Side-chain swaps in a nanobody against a phage protein

The target was a phage protein from Alphaproteobacteria.

Target sequence: MAKFRKKPVVIEAIKWTGEVTGLTNGGIPFETERLEYPSWMPPCSETLPTEAATIAAVEPGQVRRFIDILYIGTLEGTMAAMPGDWIIRGVKGEIYPCKPDIFDATYEAVT

Starting nanobody, numbered sequentially along the chain: QVQLQESGGGLVQAGGSLRLSCAASGSGIRIIGMGWYRQAPGKEREQVAGIYSRGYTLYADSVKGRFTISRDNDTVYLQMNSLKPEDTAVYYCAAIAIPISGGRLVYNYWGQGTQVTVSS

Modelled complex:
């Protein structure tokens, strides 16, 4: 029986804090410019009319924000990045969220 | 799977009040947002109110100051005061959920709806 070793990979990730620092006149939370996105993050489109419409509009490879949740389109469907989650750039460039406990158990910093 | 059960609809005179409630039931999921939508005959379904993580709420302009959304665990409430004939619609409970275990795939759930009729 043949045995194989998976090649080690280095991935890029950013923590999604979900910080909301303001409200519109209608009381809808609004993010101020507290986030610096790495170049590999697609532009985060903000859709405010409803959460259901925001989720329906996100397509694979896109990111849309509703309040403190990032909705990320993937080939498996729409995923939610909750505050405290990591946003990972996979080895093929795909973007997906990762729970903080899973991230801590699976990844370590590379210096 | 999640099931949503609405209650509290009915007929009320203008200026009156109603309290809608919606209990979510299901296992293996975490509800990350709940809300109320309404649809009057011949109109598009619109969001009336939503309640989200950290207690964030939103309201349609047409109901601000009259309606209050609140949540207790997996049950959401809509207190509707100073009701107007224009509030007549079928009111739908909605929930956004993700799995407790596994990935972060988003699922949307809708209730069957409850009729609210406001007579003049």
């Amino acid at each position: 029986m043949a045995k194989f070793r998976k090649k080690p990979v280095v991935i890029e990730a950013i923590k999604w804090t979900g910080e909301v620092t303001g409200l519109t006149n209608g009381g809808i939370p609004f993010e101020t410019e507290r986030l610096e996105y790495p170049s590999w993050m697609p532009p985060c489109s903000e859709t405010l009319p409803t959460e259901a419409a925001t989720i329906a509009a996100v397509e694979p490879g896109q990111v849309r924000r509703f309040i403190d949740i990032l909705y990320i389109g993937t080939l498996e469907g729409t995923m939610a990045a909750m505050p405290g989650d990591w946003i990972i750039r996979g080895v093929k460039g795909e973007i997906y969220p990762c729970k903080p406990d899973i991230f801590d158990a699976t990844y370590e910093a590379v210096t | 799977q999640v099931q949503l059960q609405e209650s509290g609809g009915g007929l009320v005179q203008a200026g009156g009040s109603l309290r809608l409630s919606c209990a979510a039931s299901g296992s293996g999921i975490r509800i990350i947002g709940m809300g109320w939508y309404r649809q009057a005959p011949g109109k598009e379904r619109e969001q009336v109110a939503g309640i989200y993580s950290r207690g964030y709420t939103l309201y349609a302009d047409s109901v601000k100051g009259r309606f209050t959304i609140s949540r207790d665990n997996d049950t959401v409430y809509l207190q509707m005061n100073s009701l107007k004939p224009e509030d007549t619609a079928v009111y739908y409970c909605a929930a956004i959920a993700i799995p407790i275990s596994g990935g972060r795939l988003v699922y949307n759930y809708w209730g069957q709806g409850t009729q609210v009729t406001v007579s003049s």

Every structure and outcome described here was computed, and none was measured.

The first design put leucine in place of Tyr56 in the nanobody's CDR2 loop, and it ranked level with the start. The tyrosine had rested against the target's Val20, Pro29 and Ile67, whereas the smaller leucine reached only Ile67. The ring's wider coverage apparently added little. The starting sequence remained the working design.

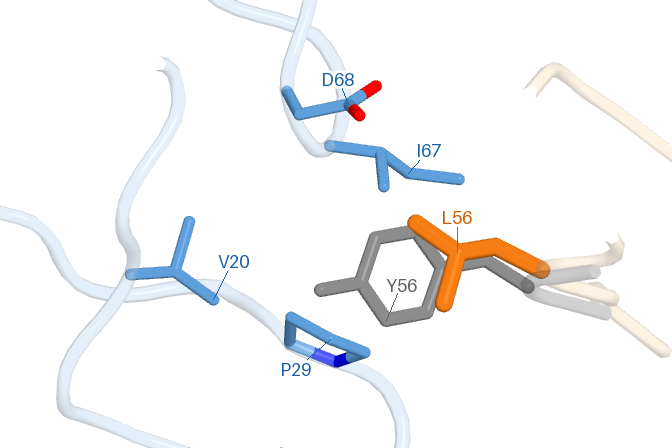
Leucine in place of Tyr56 near the target's Val20, Pro29 and Ile67, with the old side chain gray, the new one orange and target residues blue. Throughout, dashed lines are the polar contacts of just the one model drawn; the text goes by what most predictions agree on, which may be fewer bonds.

Lysine in place of Arg54 in CDR2, together with leucine in place of Gly103 in CDR3, was predicted to improve binding. Lysine kept the salt bridge to the target's Asp68 but gave up arginine's hydrogen bond to the backbone of Gly18. Leucine supplied a nonpolar side chain where there had been none and laid it against the target's Met79. That contact was a plausible source of the gain, although neither swap was tested alone. Both entered the working design.

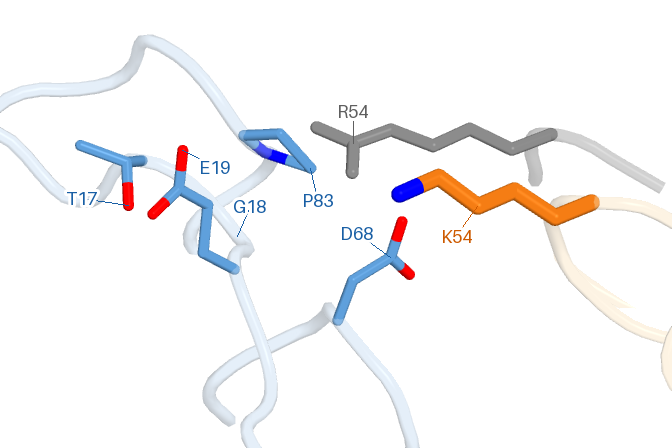
Lysine in place of Arg54, beside the target's Gly18 and Asp68.

The next design had arginine in place of Lys54 and serine in place of Tyr107 in CDR3. Its rank was essentially unchanged. Arginine recovered the hydrogen bond to the target's Gly18 and still paired with Asp68, while neither residue at position 107 made lasting contact with the target. Either positive side chain seemed to serve at position 54, and the swaps were set aside.

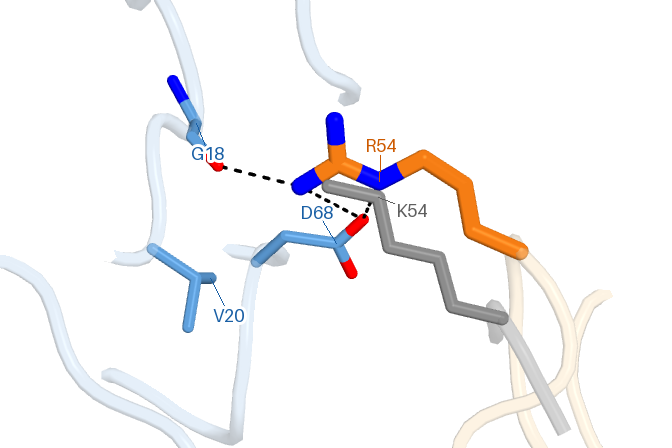
Arginine in place of Lys54, with the target's Gly18, Val20 and Asp68.

Glutamine in place of Arg104 and phenylalanine in place of Leu105, both in CDR3, were predicted to boost binding. The arginine had formed a salt bridge with the target's Asp85, but it also lay against the like-charged Lys99. Glutamine kept the main-chain hydrogen bond to the target's Ala80 and used its neutral amide to bond with Asp85 and the Ala80 backbone. An uncharged polar group may fit better between an acid and a base. Phenylalanine covered the same target residues as leucine had, Glu76, Gly77 and Met79. The pair was carried forward, with the credit undivided.

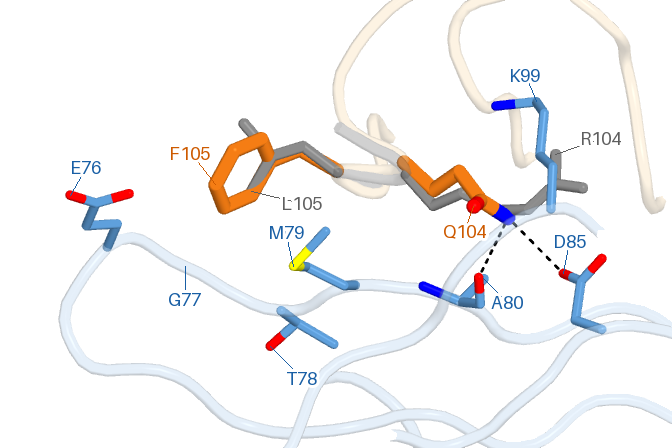
Glutamine in place of Arg104 and phenylalanine in place of Leu105, with target residues including Glu76, Met79, Ala80, Asp85 and Lys99.

With tyrosine in place of Gln104, the design ranked far lower. The main-chain bond to the target's Ala80 survived, and the ring lay against Pro97 and Lys99, but the side-chain hydrogen bonds to Asp85 and the Ala80 backbone disappeared. The nanobody's Gly102 also lost its bond to the target's Lys99. This lone swap suggested that the site needed well-placed polar groups more than bulk. Glutamine stayed.

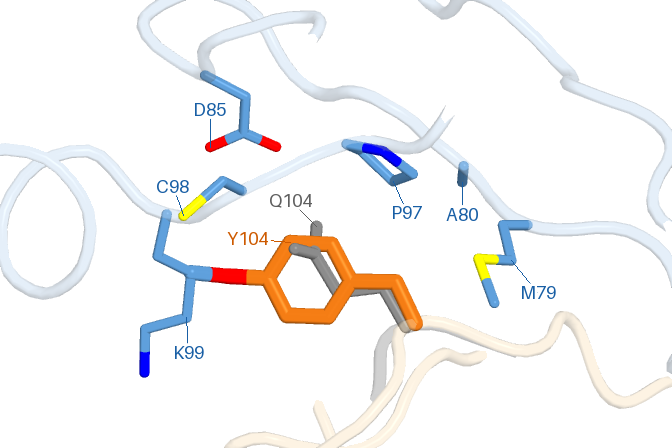
Tyrosine in place of Gln104, near the target's Ala80, Asp85, Pro97 and Lys99.

Leucine in place of Tyr56, combined with proline in place of Phe105, was predicted to impair binding severely. The leucine again touched only the target's Ile67. Proline lost the contacts with Glu76 and Gly77 and merely grazed Thr78 and Met79. Since the leucine had been tolerated earlier, proline was the likelier cause. Besides covering less surface, it restricts the backbone, here between two residues that were hydrogen-bonded to the target's main chain. Neither swap was kept.

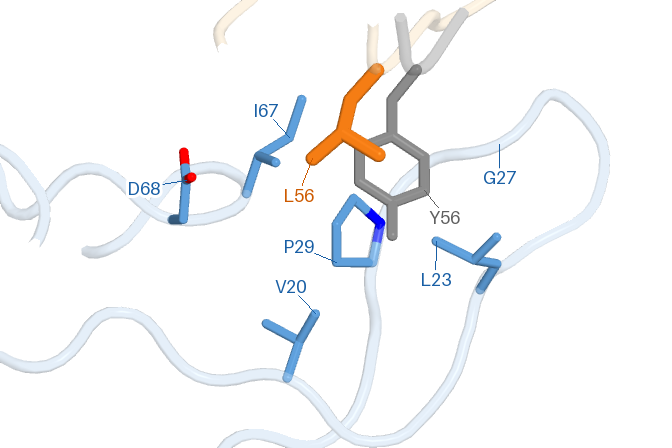
Leucine in place of Tyr56, with target residues including Pro29 and Ile67.

Tryptophan in place of Tyr56 was predicted to be harmless, though no help. The larger ring kept the contacts with the target's Pro29 and Ile67 and extended to Leu23. As both a smaller and a larger side chain had now made little difference, this patch appeared indifferent to size. The working design retained tyrosine.

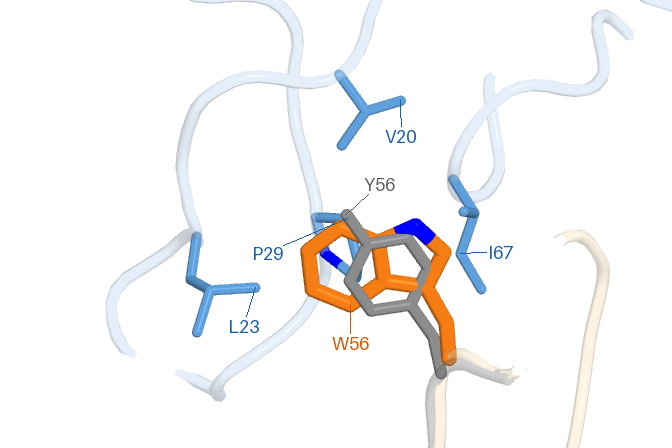
Tryptophan in place of Tyr56, by the target's Leu23, Pro29 and Ile67.

A design with isoleucine in place of Pro99 and proline in place of Gly102, both in CDR3, was far inferior by the score. The original proline had only brushed the target's Lys99, and isoleucine found no stable partner. The new proline met the target's Ile102, but glycine's backbone hydrogen bond to Lys99 was gone. Removing one proline and replacing a flexible glycine with another may have strained the loop, though the two effects could not be separated. Both swaps were dropped.

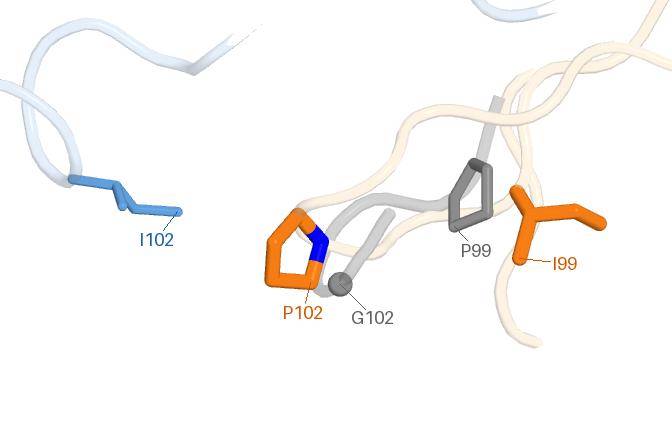
Proline in place of Gly102 and isoleucine in place of Pro99, with the target's Ile102.

Histidine in place of Lys54, along with tryptophan in place of Gln104, ranked much lower. The nanobody could not be placed reliably on the target, so no new contacts could be read. Histidine is mostly uncharged and would be a weaker partner for the target's Asp68, while tryptophan could hardly reproduce glutamine's hydrogen bonds. The earlier tyrosine result cast suspicion on position 104, without proof. The working design stood.

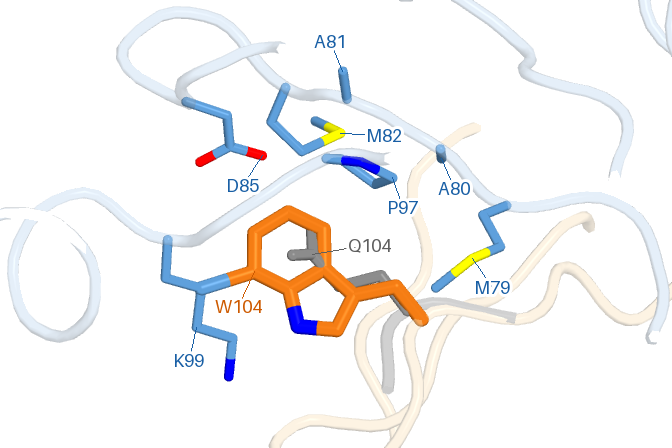
Tryptophan in place of Gln104, with target residues including Ala80, Asp85, Pro97 and Lys99.

Histidine in place of Tyr52 in CDR2 left the rank about where it was. Tyrosine had lain against the target's Glu51, Phe66 and Ile67. Histidine kept Ile67, reached Ile69 and hydrogen-bonded to Asp68, while the nanobody's Ser53 lost its own bond to that aspartate. The gains and losses seemed to cancel, and tyrosine was retained.

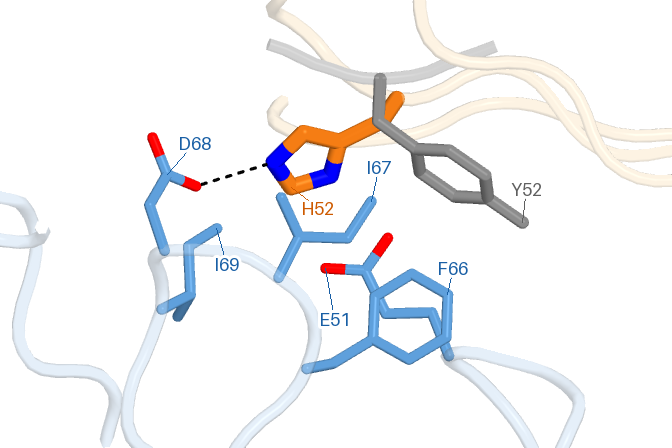
Histidine in place of Tyr52, among the target's Glu51, Phe66, Ile67, Asp68 and Ile69.

Serine in place of Gly33 in CDR1 was predicted to be helpful. Glycine had scarcely reached Glu51, on a helix of the target, but serine formed a hydrogen bond with it. A small hydroxyl donor is a natural partner for a carboxylate and needs little room. Nearby, the nanobody's Arg30 gained contact with the target's Met82, and its Ser53 with Ile69. The gain belonged to this single swap, which joined the working design.

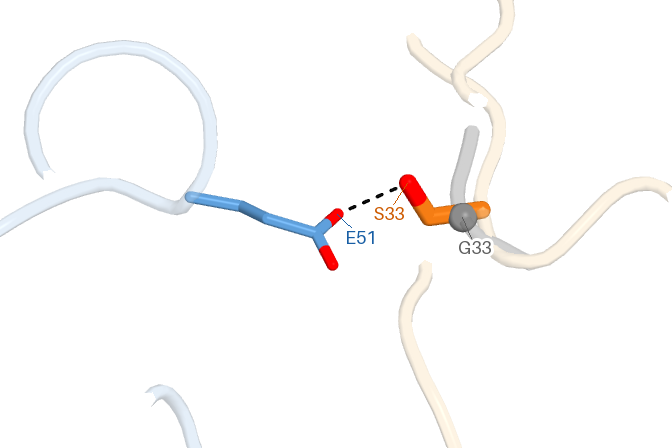
Serine in place of Gly33, beside the target's Glu51.

Glycine in place of Leu58 in CDR2 and serine in place of Leu103 made no clear difference to the rank. The leucines had leaned on the target's Ile28 and Met79, respectively, and their replacements all but lost those contacts. Neither contact therefore looked essential, which weakened the case that Leu103 explained the earlier gain. Both leucines nevertheless stayed.

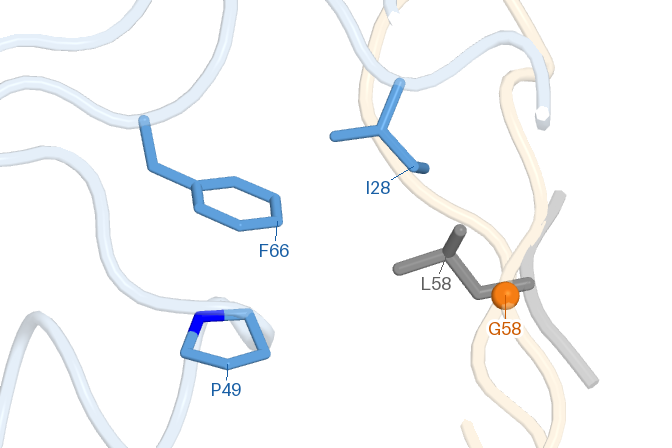
Glycine in place of Leu58, near the target's Ile28, Pro49 and Phe66.

The design with leucine in place of Arg30 in CDR1 and isoleucine in place of Leu103 was on a par with the working design. Leucine took over arginine's contact with the target's Met82, suggesting that the charge was unnecessary there, and isoleucine still met Met79. The bond from the nanobody's Gly102 to the target's Lys99 vanished without evident cost. Neither swap was adopted.

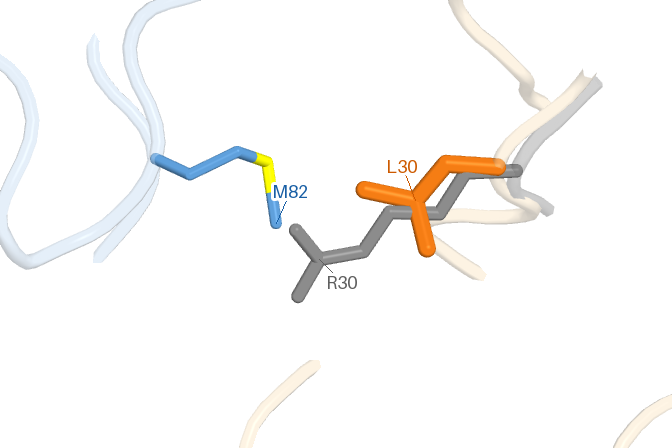
Leucine in place of Arg30, next to the target's Met82.

Asparagine in place of Ser33 and leucine in place of Val106 in CDR3 were together predicted to diminish binding. Asparagine still hydrogen-bonded to the target's Glu51. Leucine kept the main-chain bond to Thr78 and the contacts with Ile55 and Tyr71, but lost valine's contacts with Met79 and Ala80. In CDR2, Tyr52 parted from the target's Glu51 and Lys54 lost its salt bridge. Either larger side chain could have disturbed a close fit, and both were discarded.

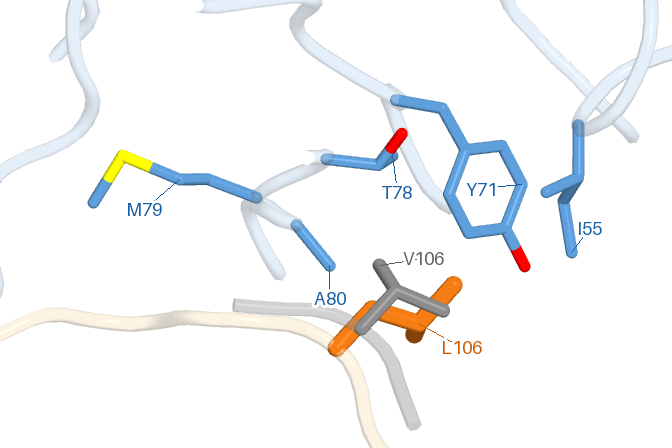
Leucine in place of Val106, among the target's Ile55, Tyr71, Thr78, Met79 and Ala80.

Arginine in place of Ser101 in CDR3, with leucine in place of Phe105, was predicted to leave binding much the same. Serine had been at the fringe of the target's Lys99, and arginine made no persistent contact. Leucine covered Glu76, Gly77 and Met79, just as phenylalanine had. This hinted that Gln104 had contributed more than Phe105 when the two arrived together. The working design was unaltered.

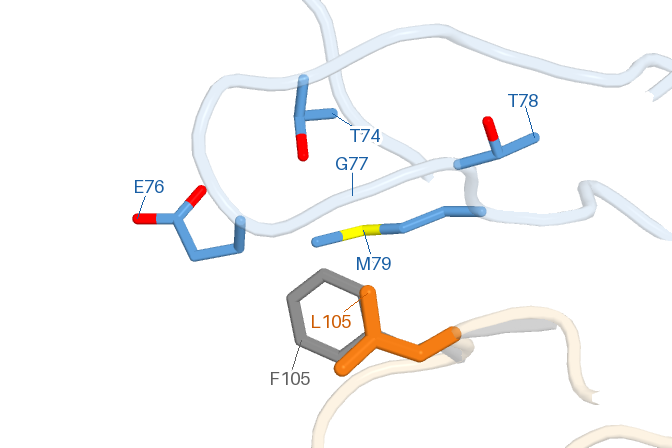
Leucine in place of Phe105, by the target's Glu76, Gly77 and Met79.

Phenylalanine in place of Tyr52 and threonine in place of Ile100 in CDR3 ranked neither higher nor lower. Phenylalanine preserved the contacts with the target's Glu51, Phe66 and Ile67, so the tyrosine hydroxyl appeared dispensable. Threonine, like isoleucine, only skimmed the target's Lys99. These swaps were not taken up.

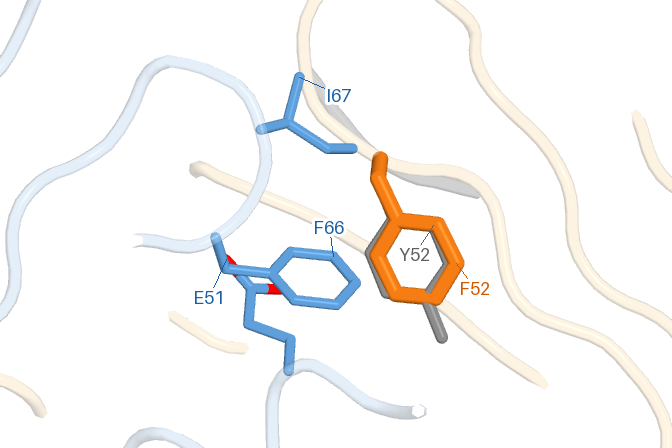
Phenylalanine in place of Tyr52, with the target's Glu51, Phe66 and Ile67.

Leucine in place of Tyr52 was inferior by the score. It still touched the target's Phe66 and Ile67 but no longer reached Glu51, and the nanobody's Lys54 lost its salt bridge to Asp68. Histidine had also lost Glu51, but had made other contacts in exchange. Because tyrosine, phenylalanine and histidine had all served, a flat ring seemed to suit this position. Tyrosine was kept.

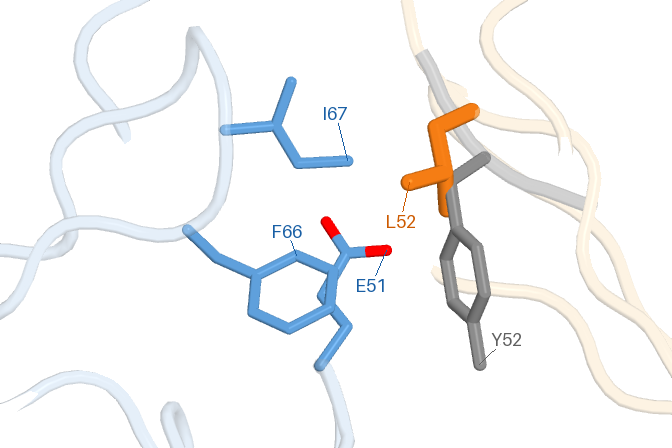
Leucine in place of Tyr52, near the target's Glu51, Phe66 and Ile67.

The best design overall thus carried Ser33, Lys54, Leu103, Gln104 and Phe105. It ranked far higher than the start, and its interface was predicted with confidence.

Final sequence: QVQLQESGGGLVQAGGSLRLSCAASGSGIRIISMGWYRQAPGKEREQVAGIYSKGYTLYADSVKGRFTISRDNDTVYLQMNSLKPEDTAVYYCAAIAIPISGLQFVYNYWGQGTQVTVSS

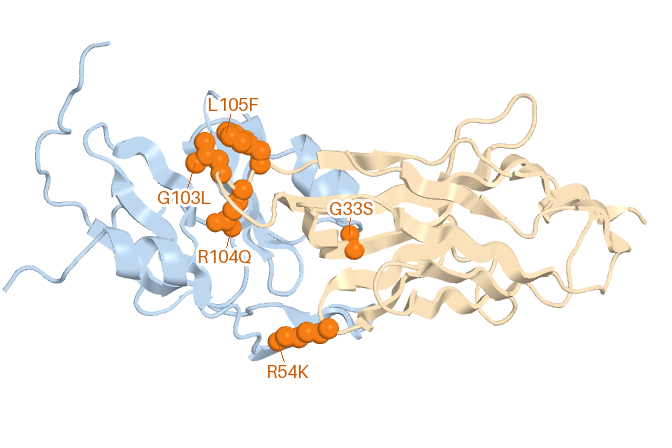
The whole final complex, with the target pale blue, the nanobody pale orange and the side chains that differ from the start as orange spheres.

For this target, the predictions favored a CDR3 that held the strand from Thr78 to Ala80 through the backbone of nanobody positions 104 and 106. Position 104 did best with glutamine, bonded to the target's Ala80 and Asp85. Position 105 accepted phenylalanine or leucine, and valine at 106 fitted against the target's Ile55 and Tyr71. Outside CDR3, the predictions favored serine at 33 for the target's Glu51, an aromatic ring at 52 by Ile67, and lysine or arginine at 54 for Asp68. The nanobody's Ile32, Ile96 and Ile98 added nonpolar contacts but were never varied, while positions 30, 56, 58, 100, 101, 103 and 107 tolerated the changes tried.

The predictions argued against large aromatic residues at 104 and leucine at 52. With less certainty, because the swaps came in pairs, they also disfavored proline at 105, altering Pro99 and Gly102 together, and enlarging Ser33 and Val106 together.